Side-chain replacements in an antibody Fv against a bacterial DUF3363 protein

Target, a DUF3363 domain-containing protein or one domain of it: MALRPCNRELAQAAKDIAADTGLAHRPVADGQRVAGIYRRSVMLASGRYTMLDDGMGFSLVPWKPVIEQRLGQQLAATVRGGGVSWEIGRQRGPAVG

Starting Fv, numbered sequentially along each chain: VH: QVQLQQSGADLVRPGASVKLSCTASGFTVAYNLMHWVKQRPEQGLEWIGRILLKKGIIKYAPKFQDKATLTADTSSNTAYLQLSSLTSEDTAVYYCGRGLDITSWGQGTTLTVSS VL: DIVMTQSQKLMSTSVGDRVSITCKASQIAGYDVAWYQQKPGQSPKPLIYLARMRHTGVPDRFTGSGSGTDFTLTINNVQSDDLADYFCLQVMGRISTFGAGTKLELK

Structure prediction before any mutation:
């Protein structure tokens, strides 16, 4: 029995992004800290997800309003129990002009 | 420090093949998206394709699908562009680049195809 | 394929002016557009990524704006060192494409 329909939708979105960009998908494990450039978001039936691009690939993590104005910035998050904890505050983002 | 060092200028005859190289320092080619870009004299930039060696993902612009072959070698940390069946239309400067937004560029290799 | 159109091939300006170079995508590109500066005999120099973000070392007089299909590179207080060719690049689609370029020259 399929137990998590949102996981299938997320997996398909990851496949589509990988096919389009050529970046490798890096699945996120529970409790894992991931970091990267907030490149875009994707809206799925199960919620909005953030694409973090770390130069070697990309991860999809749940989006939260706290990052709404941070497109293009280096961000980090920890995914736990289906939720996400974004590292906000004194972040040293990429040195961009 | 990220750097991309490209092979020197080359002069070749029509019909030959050539393999241009792009050696990286400061990052591992196999884990990074590598691009190739063509620029004919006094012309604009043309995207040839990109490669992510670790995952075996290679994309080509349609006009280069039968002209270009992208490869990379982990042991030498080098990306390659092979061009086949050369014609005068292949005379150009060829650049390599790193990252989806092509954030680092090599210095370019001038290829001249002449009878 | 997404076509990137830079409608002005050549723009004449004076030192101190404000110049806006435009790029229009044939399909939605979101924010996945970059801008490059190129001087004769040199490699392209990255200026802007994700439509609006300056690369390290790029002067703040260079500003990227836009999303979707309409993108602009604005150069405030143009300096003689800014006279170059400027290219947009989309990285949204399966393949990437450059605009044809805009040459900025001194009036």
């Amino acid at each position: 029995m399929a137990l998590r329909p949102c996981n299938r939708e997320l997996a398909q979105a990851a496949k589509d992004i990988a096919a389009d960009t050529g970046l490798a998908h890096r699945p996120v494990a529970d409790g894992q800290r991931v970091a990267g450039i907030y490149r875009r978001s994707v809206m799925l039936a199960s919620g909005r997800y953030t694409m973090l691009d770390d130069g070697m690939g990309f991860s999809l993590v749940p989006w939260k309003p706290v990052i709404e104005q941070r497109l293009g910035q280096q961000l980090a998050a920890t995914v736990r129990g289906g939720g996400v904890s974004w590292e906000i505050g004194r972040q040293r983002g990429p040195a961009v002009g | 420090q990220v750097q991309l060092q490209q092979s020197g200028a080359d002069l070749v005859r029509p019909g030959a093949s050539v393999k241009l190289s792009c050696t990286a320092s400061g990052f591992t080619v196999a884990y990074n998206l590598m691009h190739w870009v063509k620029q004919r004299p006094e012309q604009g930039l043309e995207w040839i394709g990109r490669i992510l060696l670790k995952k075996g993902i290679i994309k080509y612009a349609p006009k280069f699908q039968d002209k270009a072959t992208l490869t990379a070698d982990t042991s030498s940390n080098t990306a390659y562009l092979q061009l086949s069946s050369l014609t005068s239309e292949d005379t150009a400067v060829y650049y390599c680049g790193r990252g989806l937004d092509i954030t680092s560029w090599g210095q370019g290799t001038t290829l001249t195809v002449s009878s | 394929d997404i076509v990137m159109t830079q409608s002005q091939k050549l723009m004449s300006t004076s030192v101190g002016d404000r110049v806006s170079i435009t790029c229009k995508a044939s399909q939605i590109a979101g924010y996945d557009v970059a801008w490059y500066q190129q001087k004769p005999g040199q490699s392209p120099k990255p200026l802007i990524y994700l439509a609006r973000m300056r690369h390290t070392g790029v002067p703040d007089r260079f500003t990227g704006s836009g999303s979707g299909t309409d993108f602009t590179l604005t150069i405030n207080n143009v300096q003689s060192d800014d006279l170059a060719d400027y290219f947009c690049l989309q990285v949204m689609g399966r393949i990437s494409t450059f605009g044809a370029g805009t040459k900025l020259e001194l009036k």

The site comprised the target's helix and loop from Ala18 to Ala24, the strand bearing Ile37, Arg39 and Arg40, and patches at Gly55–Met56 and Leu71–Gly72. The heavy chain covered the first stretch and Met56, the light chain lay against Leu71 and Gly72, and both reached Arg39. All structures and outcomes here are computer predictions from a modelled interface, not measurements.

The first mutant carried heavy-chain Leu100→Lys, in CDR-H3, where leucine packed against target Thr21 and Arg39. It scored far below the starting design, and no reliable pose emerged. In these surroundings, a positive charge near Arg39 may have been poorly compensated.

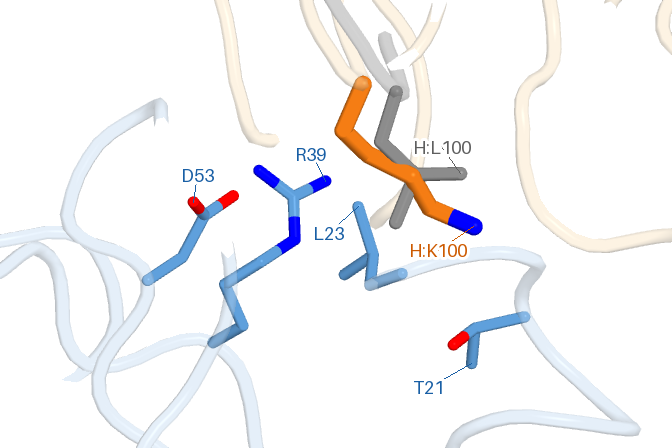
Heavy-chain Leu100→Lys near Thr21 and Arg39, with the old side chain gray, the new one orange and target residues blue. Only one of the repeated predictions is pictured each time, with dashes for its possible hydrogen bonds; some don't hold up in repeat predictions, and the text doesn't count them.

Light-chain Arg94→Ser changed a CDR-L3 residue that only grazed target Ala19 and Asp20. The modelled interface deteriorated sharply, leaving the pose uncertain. Such light contact hardly explains this, though arginine's attraction to Asp20 may have mattered.

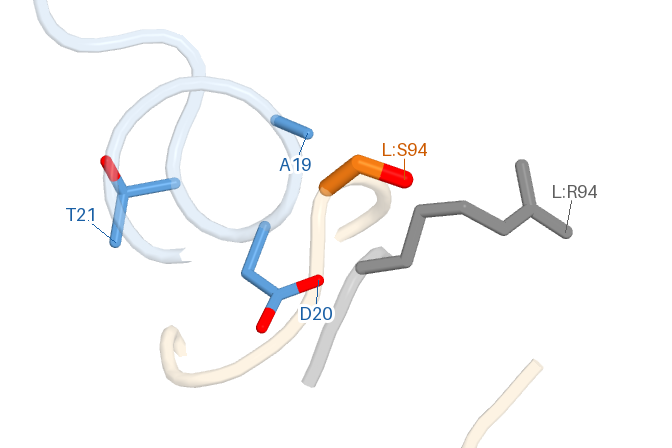
Light-chain Arg94→Ser with target Ala19, Asp20 and Thr21.

Heavy-chain Leu33→Ile was paired with light-chain Leu50→Phe. The former leucine brushed target Thr21 to Leu23 and Gly55, while the latter rested on Arg39. This was a much poorer predicted binder, with no dependable placement. Either isoleucine's branching or phenylalanine's bulk could have spoiled the fit.

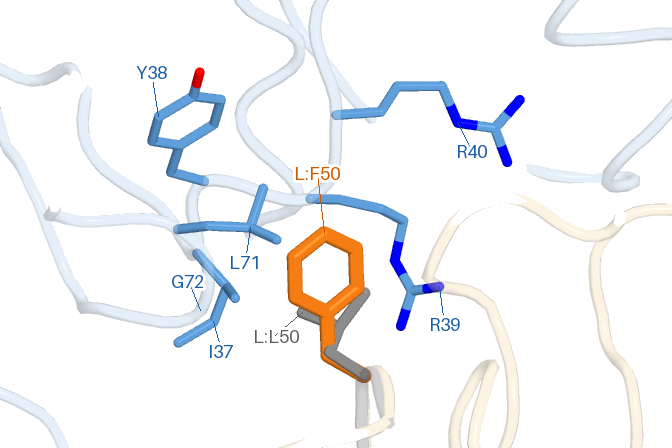
Light-chain Leu50→Phe overlaid on the earlier pose, near target Ile37 to Arg40.

Next came heavy-chain Val29→Phe and Ile57→Lys. Valine had no stable target contact, and isoleucine, in CDR-H2, lay against target Gly22. The mutant scored about level with the starting design, which was retained. Neither new residue engaged the target consistently, but the pose shifted. Heavy-chain Leu33 and Leu100 reached Gly22 and Leu23, and Arg98 hydrogen-bonded to the Gly55 backbone, perhaps offsetting lost contacts, including Lys55 on Ala24.

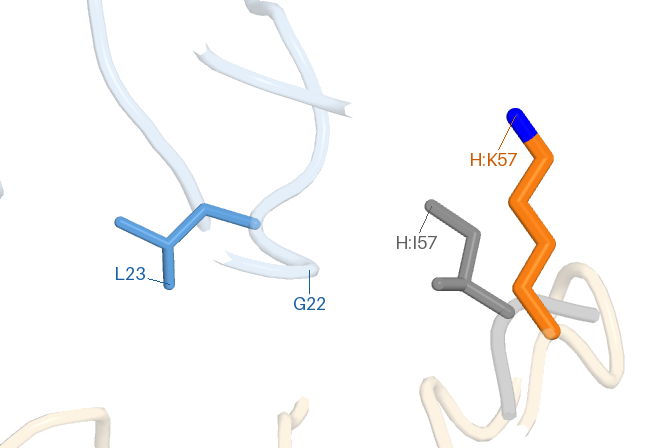
Heavy-chain Ile57→Lys with target Gly22 and Leu23.

Heavy-chain Lys55→Ala and Ile57→Leu altered CDR-H2 residues that packed on target Ala24 and Gly22, respectively. The modelled interface improved, and both replacements were kept. Alanine only skimmed Ala24, leucine held Gly22, and heavy-chain Leu33 and Arg50 now also pressed against Gly22. The pair may have let the antibody settle closer to this glycine, whose lack of a side chain exposes the backbone.

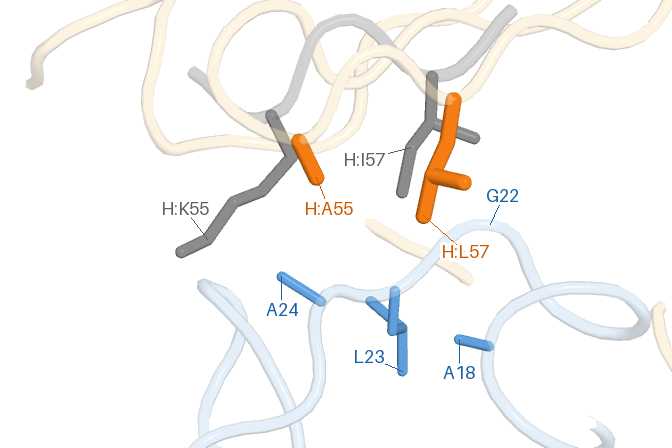
Heavy-chain Lys55→Ala and Ile57→Leu with target Ala18 and Gly22 to Ala24.

Light-chain Tyr31→Gly and Tyr49→Glu removed rings that, in the best design so far, lay against target Leu71 and Ile37. The mutant scored far below that design and could not be placed confidently. Neither glycine nor a charged glutamate seems suited to covering these hydrophobic residues, although their effects were not separated.

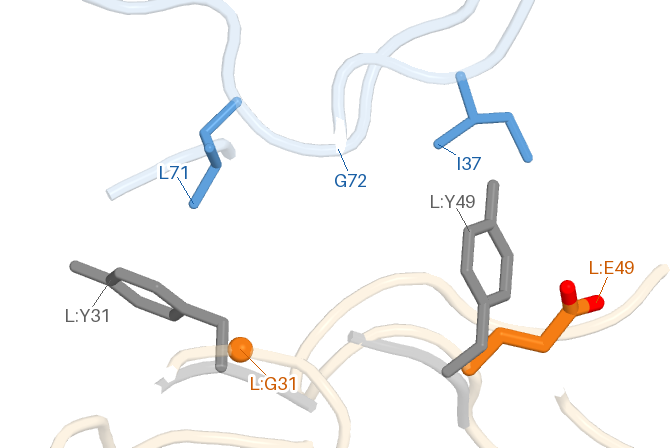
Light-chain Tyr31→Gly and Tyr49→Glu overlaid on the earlier pose, with target Ile37, Leu71 and Gly72.

Heavy-chain Asn32→Tyr changed a CDR-H1 residue at the fringe of target Gly55 and Met56. It was predicted to strengthen binding and was carried forward. Tyrosine packed against both residues, probably because its broad ring spanned a gap that asparagine had left open.

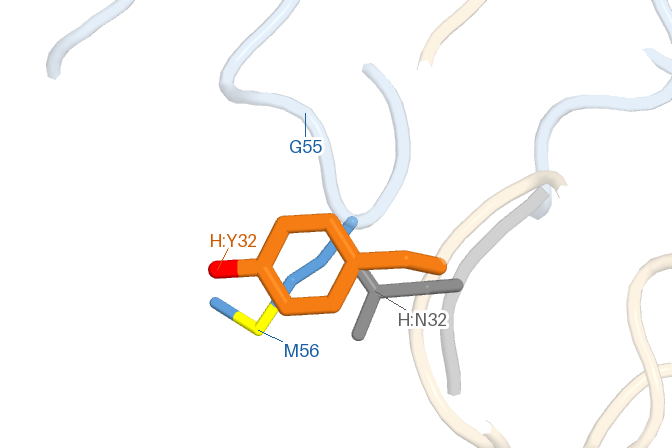
Heavy-chain Asn32→Tyr with target Gly55 and Met56.

Heavy-chain Leu100→Ile and light-chain Leu50→Tyr replaced two leucines touching target Arg39, the former also touching Thr21. The modelled interface deteriorated severely, and no trustworthy pose remained. A ring at position 50 had again accompanied a loss, suggesting limited room, but again a second replacement could have been responsible.

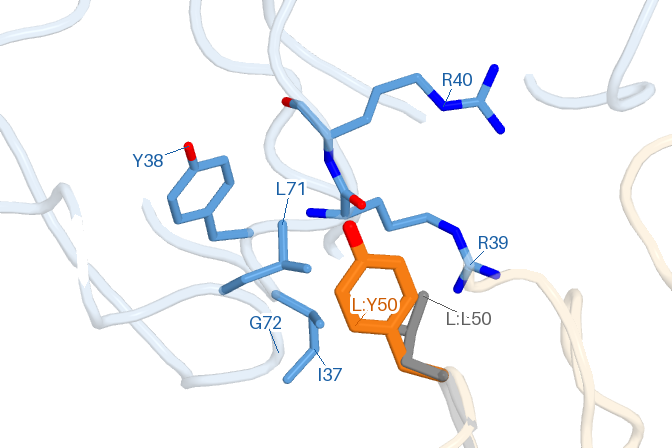
Light-chain Leu50→Tyr overlaid on the earlier pose, near target Ile37 to Arg40.

Light-chain Asp32→Tyr, in CDR-L1, exchanged an acid that formed salt bridges with target Arg39 and Arg40. It was predicted to weaken binding greatly, and the pose became unreliable. A bulky, neutral ring presumably could not substitute for a charge pairing with two arginines.

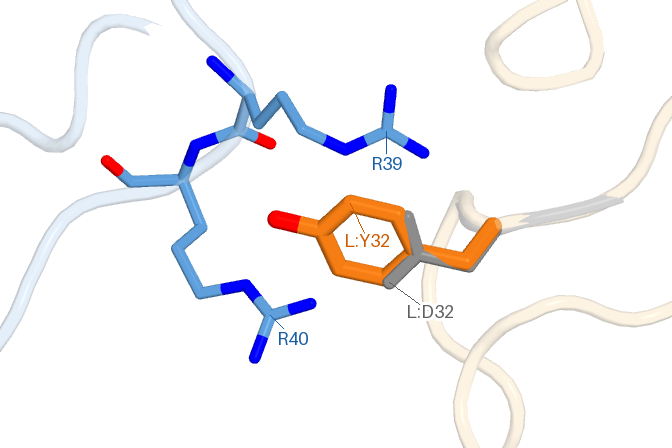
Light-chain Asp32→Tyr overlaid on the earlier pose, with target Arg39 and Arg40.

Heavy-chain Leu100→Glu put an acid where leucine contacted target Thr21 and Arg39. The mutant scored far below the best design so far, without a convincing pose. Opposite charge to Arg39 was not enough, perhaps because heavy-chain Asp101 already paired with it and target Asp53 lay nearby.

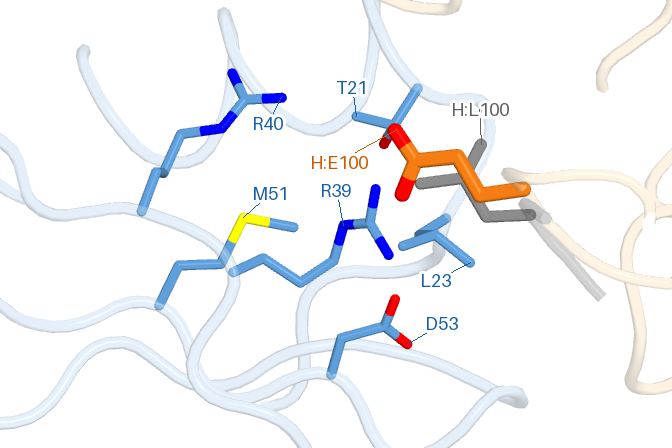
Heavy-chain Leu100→Glu with target Thr21, Leu23, Arg39 and Asp53.

Heavy-chain Tyr32→Ala removed the ring on target Gly55 and Met56, while light-chain Asp32→Tyr removed the acid bridging Arg39 and Arg40. The result was a far poorer predicted binder whose placement was uncertain. The light-chain replacement had done as much alone, so alanine's share was unknown.

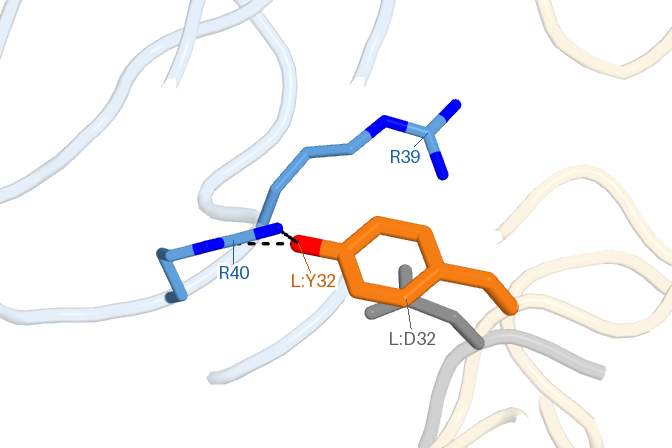
Light-chain Asp32→Tyr with target Arg39 and Arg40.

Light-chain Tyr49→Leu and Arg52→Ile changed residues then hydrogen-bonded to the target backbone at Gly72 and Leu71, respectively. The modelled interface deteriorated greatly. Neither new residue kept a lasting contact, plausibly because these shorter hydrocarbon side chains lacked both reach and hydrogen-bonding groups.

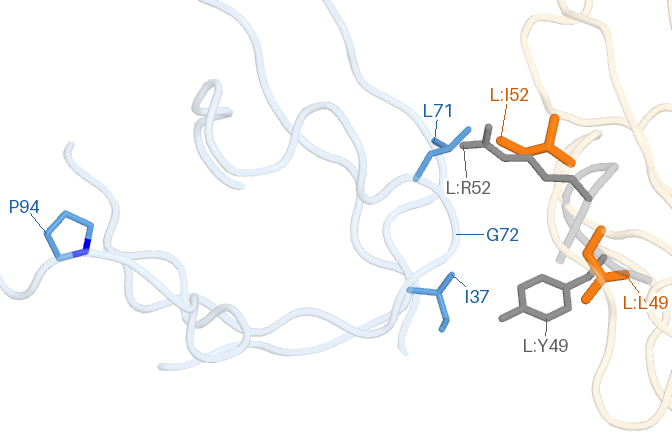
Light-chain Tyr49→Leu and Arg52→Ile with target Ile37, Leu71 and Gly72.

Heavy-chain Leu100→Lys was combined with light-chain Asp32→Glu. Leucine had packed on target Thr21 and Arg39, and aspartate had bridged Arg39 and Arg40. The mutant scored above the best design so far, and both replacements were adopted. Lysine hydrogen-bonded to the Thr21 backbone and lay along Thr21, Leu23 and Arg39, while glutamate preserved both salt bridges. Heavy-chain Ala55 and Leu57 gained packing on Ala24 and Ala18, though Arg50 lost its bond to Thr21. The longer acid may have helped accommodate lysine's charge, but three heavy-chain replacements had also accumulated since lysine was tried alone, so the reversal had no single clear cause.

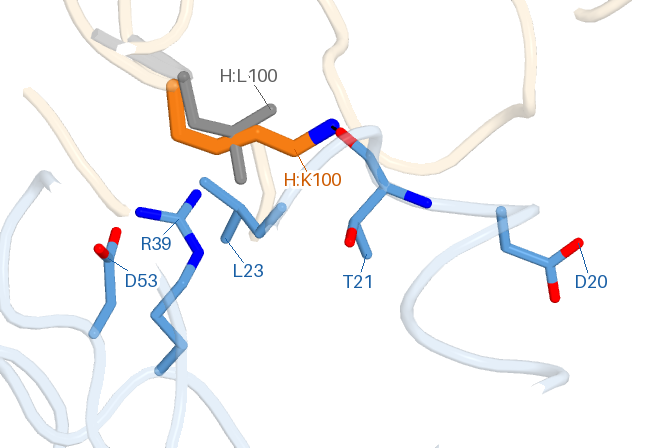
Heavy-chain Leu100→Lys with target Thr21, Leu23, Arg39 and Asp53.

Light-chain Leu50→Gln and Thr56→Leu altered CDR-L2, where leucine sat against target Arg39 and threonine made no consistent contact. The pair was predicted to weaken binding markedly and gave no reliable pose. Lost nonpolar packing on Arg39 was the likelier cause, though it was not isolated.

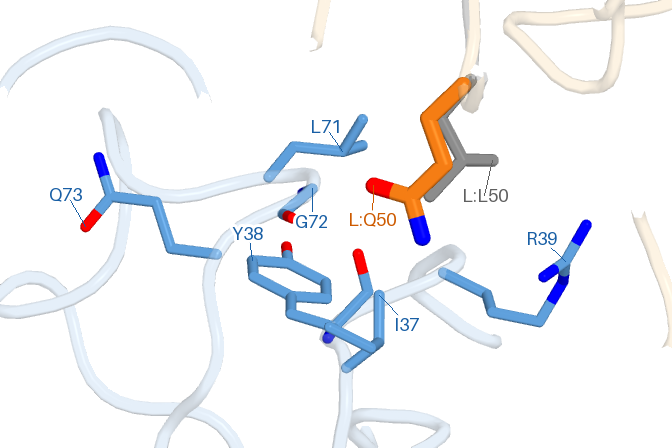
Light-chain Leu50→Gln overlaid on the earlier pose, near target Ile37, Arg39 and Gly72.

Heavy-chain Tyr32→Pro came with light-chain Arg94→Gln. Tyrosine covered target Gly55 and Met56, and arginine by now formed a salt bridge with Asp20. This was a much poorer predicted binder. Proline made no steady contact, and heavy-chain Leu57 left Ala18. Glutamine touched Ala19 and Asp20 and hydrogen-bonded to the Ala19 backbone, which apparently could not offset losing the ring and the charge together.

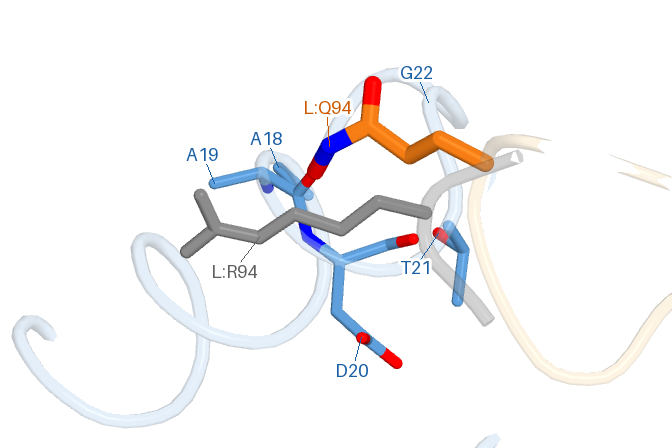
Light-chain Arg94→Gln with target Ala18 to Gly22.

Heavy-chain Leu52→Asn replaced a CDR-H2 residue that packed on target Leu23 and Ala24. The modelled interface improved, and asparagine was kept. It hydrogen-bonded to the Gly22 backbone, and heavy-chain Arg50 regained its bond to Thr21. A small amide probably suited this exposed backbone better than a hydrocarbon did.

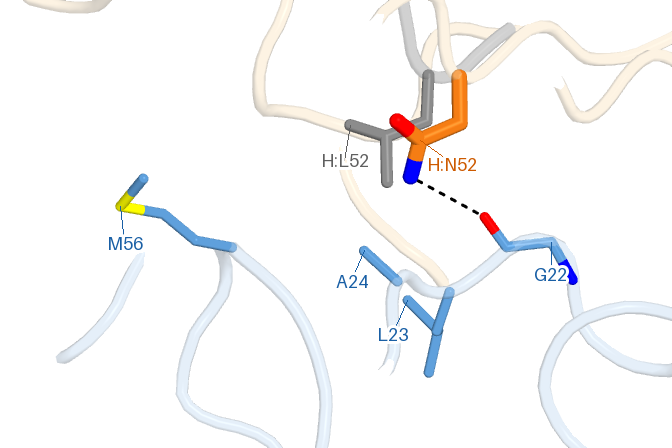
Heavy-chain Leu52→Asn with target Gly22, Leu23 and Ala24.

Heavy-chain Tyr32→Ile exchanged the ring on target Gly55 and Met56 for a branched side chain. The mutant scored below the best design so far, so tyrosine stayed. Like the original asparagine, isoleucine only grazed both residues, suggesting that reach and a flat face mattered more than hydrophobicity alone.

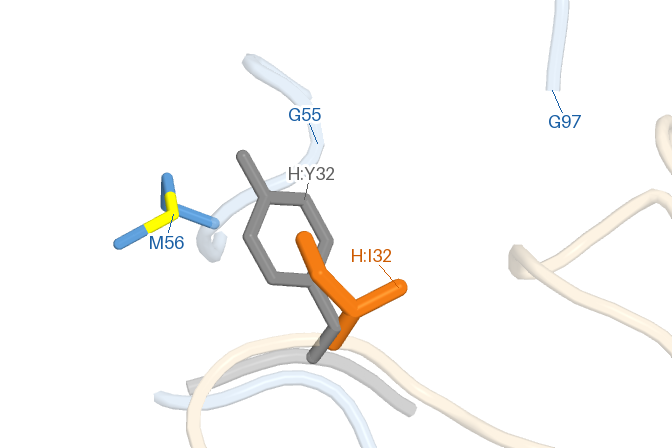
Heavy-chain Tyr32→Ile with target Gly55 and Met56.

The best design overall carried heavy-chain Asn32→Tyr, Leu52→Asn, Lys55→Ala, Ile57→Leu and Leu100→Lys, with light-chain Asp32→Glu. It was a far better predicted binder than the starting design, and its interface was modelled with confidence.

Final Fv: VH: QVQLQQSGADLVRPGASVKLSCTASGFTVAYYLMHWVKQRPEQGLEWIGRINLKAGLIKYAPKFQDKATLTADTSSNTAYLQLSSLTSEDTAVYYCGRGKDITSWGQGTTLTVSS VL: DIVMTQSQKLMSTSVGDRVSITCKASQIAGYEVAWYQQKPGQSPKPLIYLARMRHTGVPDRFTGSGSGTDFTLTINNVQSDDLADYFCLQVMGRISTFGAGTKLELK

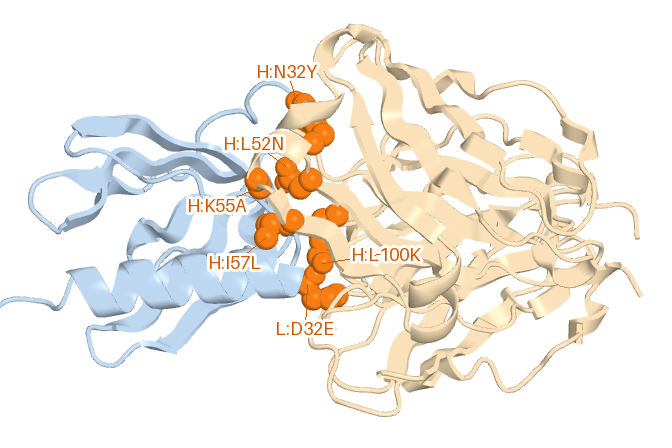
The final complex, with the target pale blue, the antibody pale orange and side chains differing from the start as orange spheres.

For this target, the predictions favor acids facing Arg39 and Arg40, supplied by light-chain Glu32 and, for Arg39, heavy-chain Asp101, with light-chain Arg94 opposite Asp20. They favor hydrogen-bonding side chains along the target backbone from Ala19 to Gly22: heavy-chain Arg50, Asn52 and Lys100, the last successful only alongside light-chain Glu32 and the earlier replacements. Heavy-chain Leu33, Ala55 and Leu57 supplied compact packing around that stretch. Tyrosines suited the hydrophobic patches, with heavy-chain Tyr31 and Tyr32 on Met56, and light-chain Tyr31 and Tyr49 on Leu71 and Ile37.

The predictions argue against losing the acid at light-chain 32 or the arginine at light-chain 94, placing glutamate at heavy-chain 100, or giving up the ring at heavy-chain 32. Replacing light-chain Tyr31, Tyr49, Leu50 or Arg52 also looked unfavorable, although those positions were only ever changed in pairs of replacements.